# Substitutions in a minibinder against a DUF3806 protein

The target was a DUF3806 domain-containing protein from Andreprotia lacus.

Target sequence: MTEQKMDRTPVTAERIEQILANVELLKELIREELDVQLRFDLESVEWLDGYIERRHLEGDTAKWDGTISVIGSFLGECIRHQIGGDWYWWDDNLGIFFNEGDAVFPFNKLRKQLENGRDGGDSILDLYRTTLVIMRHRQSTQRSAPTPRAPAPAPAPKAPAPSNNWFSNFKGAGKFGG

Starting minibinder: DDDDDDEFKSLYDFLLRNGGKFDPPQRKYAKRLLRELKKDEGDNGDFKFDKKIIKEVIKLLEKELKKNQ

Backbone model:
């Protein structure tokens, strides 16, 4: 009946390690530069929504790809921790899938907010809230299974802390969103 | 024991809990969610959810917004 089966491909362990490294990079940069501690919670997504909106208003597109890569990784991990799901590729899009037919694509919404802003109808906070409401509603109406739990966090990445080339990738790394 | 609930109520319970009047921030959030759900009914690349579930949540949001005009 609801037959939106998406032909998805699991994300490799190497890609997961890159996503987790991006999350740690973002947390470190924001703490060092702005004295803000990001956590996997709604308040942090709300703070990042404001951060992205300011980047939209500034219009400096040179930094957008790096911003998308690092903040999109954090947003997706925040969804995984708080709501559930796992990372998959679908049609060259990196997304969080809760099952074969329900998914969100954090990098895509983040790019849209940079391009359009809140006034243009795009906000990562709106994506996060929509996901929470939809998935919670789905759970409350199902009879057979409980909500999928978020997977335990992966072990610390095997690779060392990002090197100077991560900063270069940060400046130009939009490929995760794209 | 009532404090077992998070002091920050879940967004779902906050928006869809019966009996209260939305304050201006709550009303704004409900309207933004409704706009998001209606905007993304097709395949636009931000999310994909079961359309029946989306329609159910839209109905709930519209009901609560009407009650809290």

All structures and outcomes described here were computed, and none was measured experimentally.

## R32→E, D46→R and F49→I

The variant with R32→E, D46→R and F49→I was predicted to bind more weakly than the starting design. Binder R32 had formed a salt bridge with target D126, and binder D46 with target K109 and K112. Both charge reversals removed these pairings. The binder also docked differently, with I49 on target L132, V133 and R136, away from the site F49 had filled around target F98, V104 and I134. The starting design remained the parent.

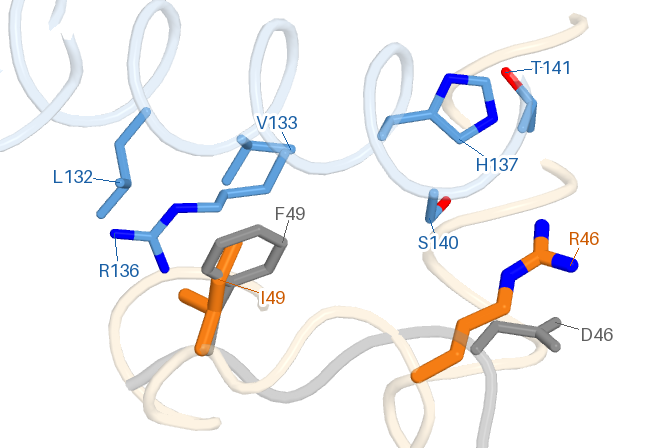
F49→I and D46→R near target L132, V133, R136 and S140, with the old binder overlaid on the new pose, old side chains gray, new ones orange and target residues blue. Dashes in these pictures mark polar contacts in a single prediction; the text follows the consensus of the predictions, so the two can differ.

## F8→D, F14→M and G45→E

Together, F8→D, F14→M and G45→E were predicted to be beneficial, and this variant became the parent. Binder positions 8 and 14 had no persistent target contact before or after, and E45 kept glycine's backbone hydrogen bond to target N108. Binder Y29 gained a hydrogen bond to target R129, while binder N44 lost one to target K112. These contacts offered no clear explanation.

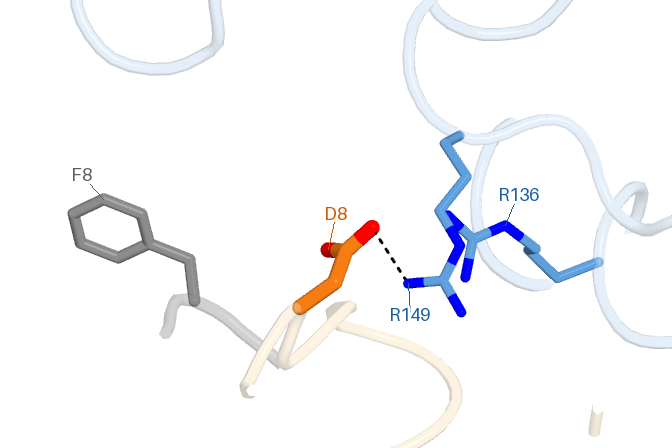
F8→D with target R136 and R149, the old binder overlaid on the new pose.

## L16→W, D46→Q and K48→M

Combining L16→W, D46→Q and K48→M gave what was expected to be a much weaker binder. W16 packed against target V133, which leucine had only grazed. In the binder's loop, Q46 and M48 kept their backbone hydrogen bonds, but the salt bridges from position 46 to target K109 and K112 disappeared. Binder Y12 also lost its hydrogen bond to target H137. Either loss may have contributed.

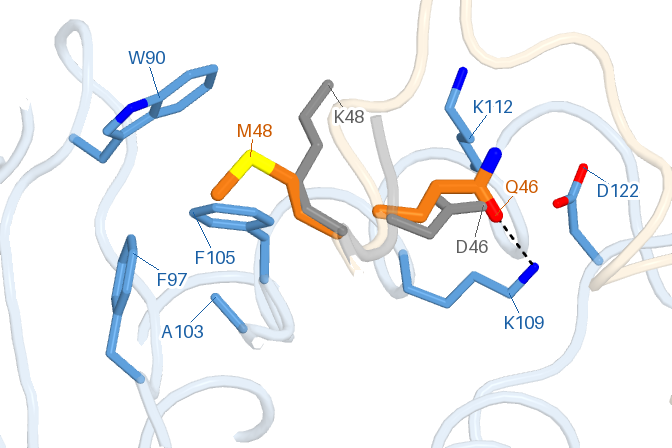
D46→Q and K48→M beside target W90, F97, F105, K109 and K112.

## L33→F and R35→Y

L33→F with R35→Y was predicted to be neutral, so the parent was kept. In the binder's second helix, F33 lay against target T130 and V133 as leucine had, suggesting room for either hydrophobic side chain. Position 35 stayed off the interface. Binder E36 lost its salt bridge to target K109, while binder E7 picked up contacts with target D41 and L42.

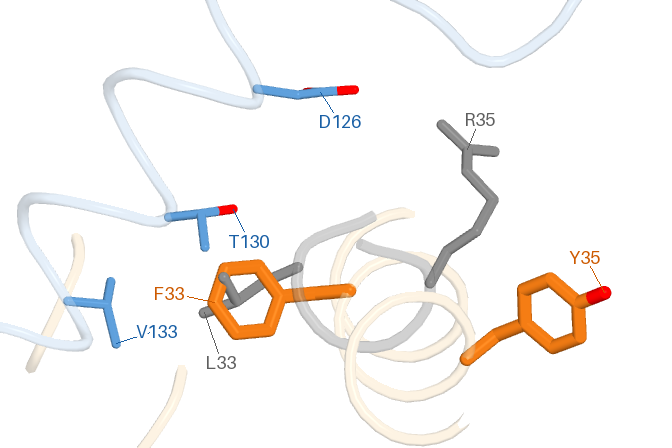
L33→F and R35→Y with target D126, T130 and V133.

## L11→P, R32→G and K51→L

With L11→P, R32→G and K51→L, the design was predicted to bind much more weakly. Binder L11 had rested on target R129 and V133, and binder R32 had paired with target D126. Neither replacement held a contact, and position 51 had none to lose. Proline and glycine may also have destabilized the binder helices they entered.

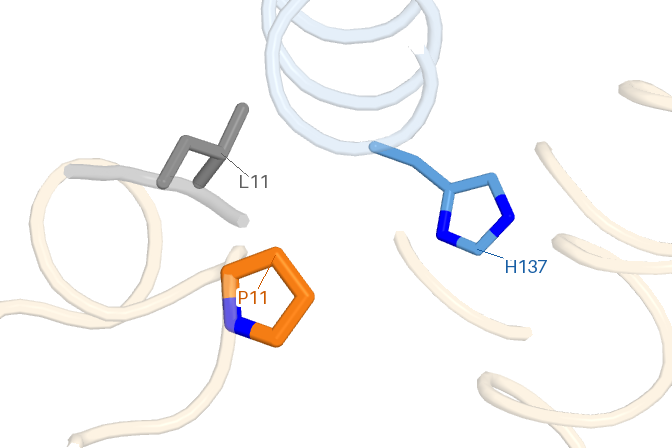
L11→P with target H137, the old binder overlaid on the new pose.

## E45→Q and F49→Y

The pair E45→Q and F49→Y was predicted to be deleterious. Q45 preserved the backbone hydrogen bond to target N108. Y49 stayed in the phenylalanine's site and hydrogen-bonded to target T131, but no longer packed against that residue or target M135. A hydroxyl may have suited this largely hydrophobic site poorly, although the charge removed at binder position 45 could also have mattered.

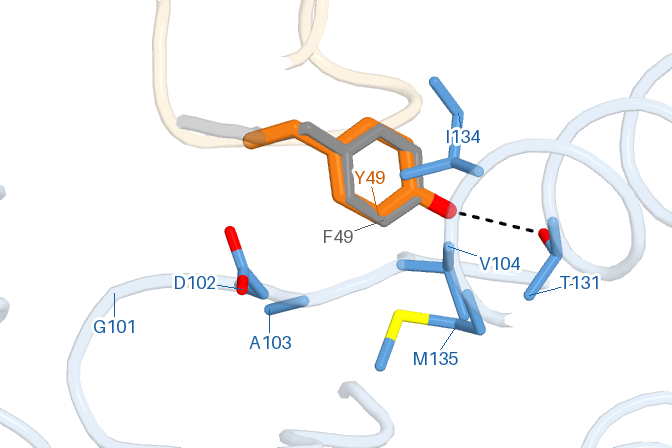
F49→Y among target D102, V104, T131, I134 and M135.

## Y29→L and D46→A

The variant carrying Y29→L and D46→A was predicted to bind more tightly and replaced the parent. L29 still leaned on target R129, without tyrosine's hydrogen bond. A46 retained the backbone hydrogen bond to target F105 and packing on target K109, giving up the salt bridges but also a likely repulsion from target D122. Those bridges thus appeared dispensable. Glutamine had shed the same charge in a variant that fared badly, so alanine's small size may have helped, or the gain came from L29.

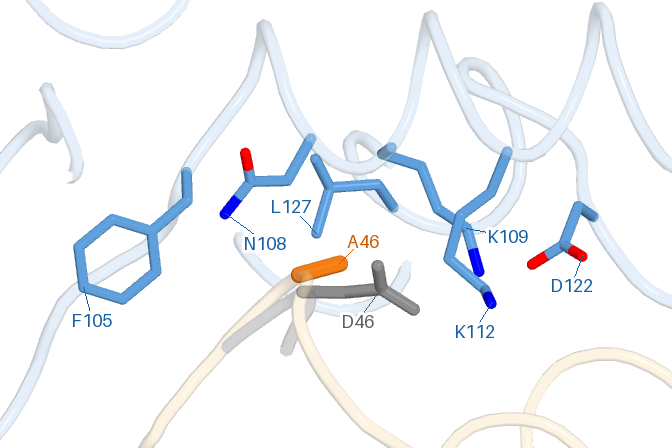
D46→A beside target F105, K109, K112 and D122.

## D1→S and Y12→M

D1→S plus Y12→M was expected to make a weaker binder. Binder position 1 stayed clear of the target. Y12, in the binder's first helix, had packed against target V133, R136 and H137 and hydrogen-bonded to target H137 and S140. Methionine, lacking both ring and hydroxyl, kept only the packing on R136, which probably explained the decline.

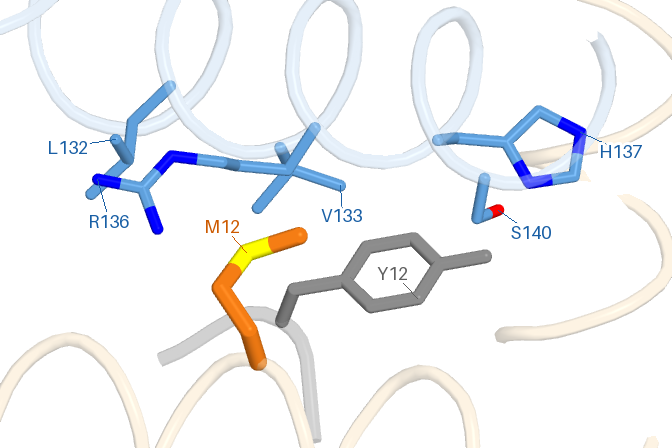
Y12→M near target V133, R136, H137 and S140.

## Y12→F and R32→E

Introducing Y12→F and R32→E was predicted to be strongly deleterious. F12 made no lasting contact despite keeping the ring, hinting that the hydroxyl had held tyrosine in place. At binder position 32, glutamate turned the salt bridge with target D126 into a meeting of negative charges. Either could have been costly.

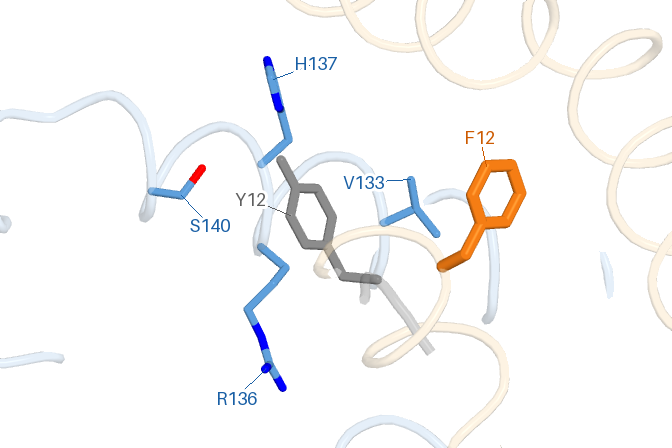
Y12→F with target V133, R136, H137 and S140.

## L33→E and L37→K

After L33→E and L37→K, the binder was predicted to bind far more weakly. The leucines had covered target R129, T130, V133 and I134 along one helix. Charges were probably hard to bury there, but the variant could not be placed reliably, so its contacts remained unknown.

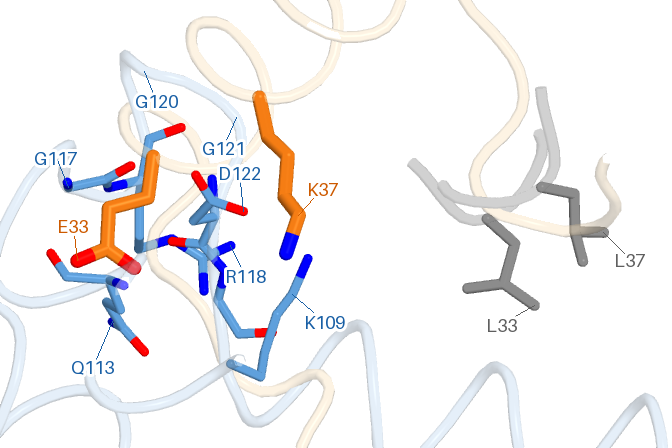
L37→K and L33→E with target K109, Q113, R118 and D122, the variant overlaid on the parent's pose.

## K48→R, V57→S and L60→M

A much weaker binder was expected from K48→R, V57→S and L60→M. R48 kept the backbone hydrogen bond to target A103 but left target W90. In the binder's third helix, S57 merely brushed target I134 and H137, where valine had packed, and M60 lost a marginal contact with H137. Binder Y12 also came away from H137, suggesting that this end of the interface had loosened.

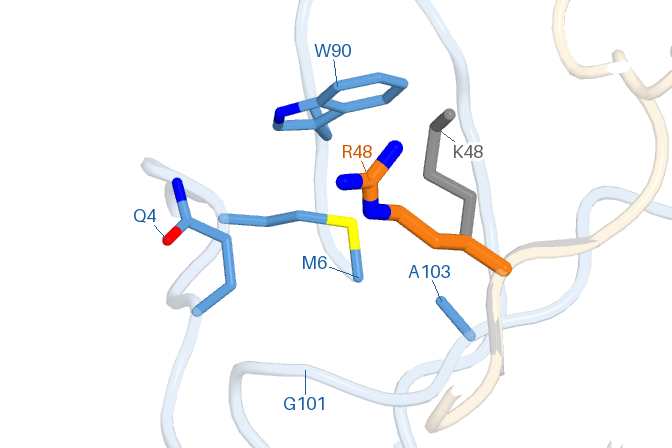
K48→R near target M6, W90 and A103.

## Y12→L and A46→I

Y12→L together with A46→I was predicted to weaken binding greatly. L12 reproduced none of tyrosine's contacts, and binder L11 slipped off target R129. I46 kept its backbone hydrogen bond and added packing on target N108 and K112. The loss at position 12 seemed the likelier cause, though extra bulk at 46 could not be excluded.

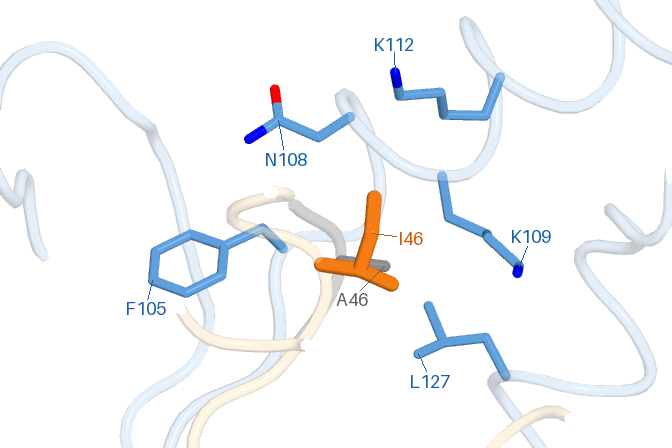
A46→I beside target F105, N108, K109 and K112.

## Y12→R and F49→L

The variant bearing Y12→R and F49→L was predicted to bind much less tightly. R12 found no stable partner, perhaps repelled by target R136. L49 still touched target D102 and I134 but not F98, V104, T131 or M135, apparently filling the site less well than a ring.

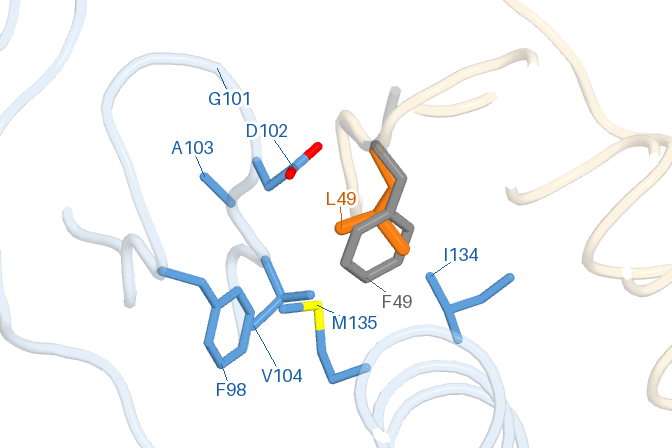
F49→L among target F98, D102, V104, I134 and M135.

## D8→N and L11→H

Pairing D8→N with L11→H was predicted to be deleterious. In the parent, binder D8 and L11 both touched target L132, and L11 also reached target R129 and V133. Neither replacement maintained contact, and binder Y12 lost its hydrogen bond to target H137. Polar histidine was plausibly a poor match for this hydrophobic patch.

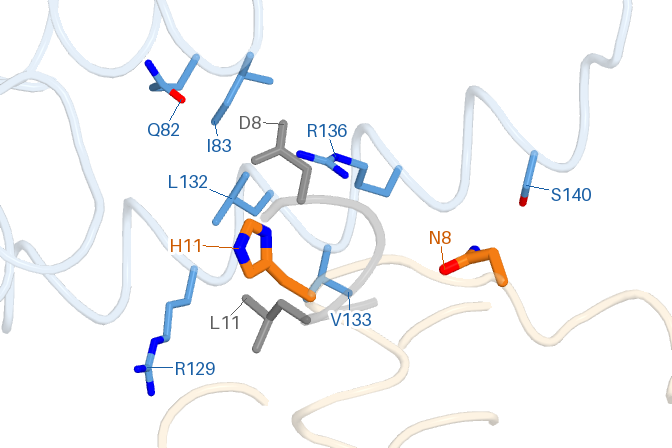
L11→H and D8→N near target R129, L132, V133 and R136.

## L15→A, L29→K and L37→I

L15→A, L29→K and L37→I were expected to yield a far weaker binder. Position 15 had no regular target contact either way. K29 placed a positive charge against target R129, and I37 kept target T130 but lost I134. Binder L11 and I53 also lost packing, which a new salt bridge from binder D8 to R129 apparently did not offset.

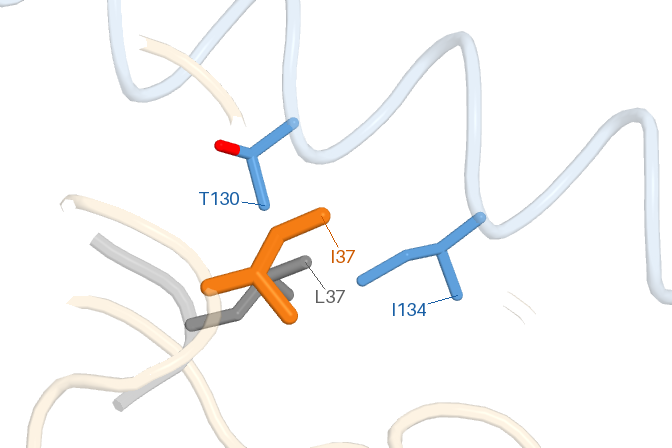
L37→I with target T130 and I134.

## The final design

The best design carried F8→D, F14→M, Y29→L, G45→E and D46→A. It was predicted to bind much more tightly than the starting design, with a confidently modelled interface.

Final sequence: DDDDDDEDKSLYDMLLRNGGKFDPPQRKLAKRLLRELKKDEGDNEAFKFDKKIIKEVIKLLEKELKKNQ

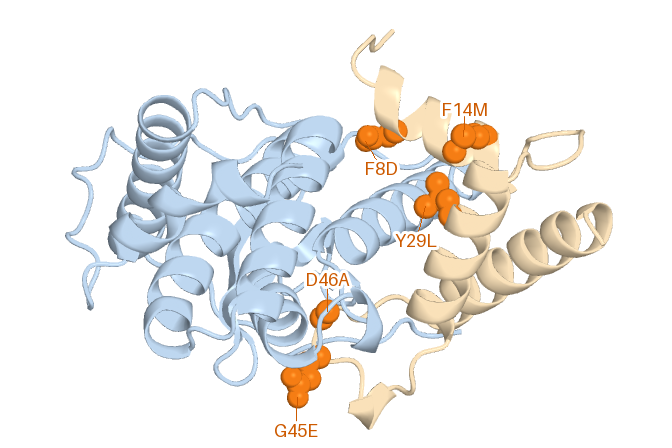
The final complex, with the target pale blue, the binder pale orange and side chains differing from the start as orange spheres.

## What the target wants

Because substitutions always came in groups, single-position preferences remained inferences. The predictions favored tyrosine at binder position 12, hydrogen-bonded to target H137 and S140, and phenylalanine at 49, against target F98, V104, I134 and M135. Every variant replacing either was expected to be a weaker binder.

They also favored hydrophobic side chains at binder positions 11, 29, 33, 37 and 57, covering the target helix from R129 to H137, and arginine at 32 opposite target D126. The binder's loop held target A103, F105 and N108 through backbone hydrogen bonds, with alanine sufficient at 46 and E45 pairing with target R111 in the final model.

The predictions argued against polar or charged replacements on the hydrophobic face, like charges facing target D126 or R129, and proline or glycine in the contacting helices.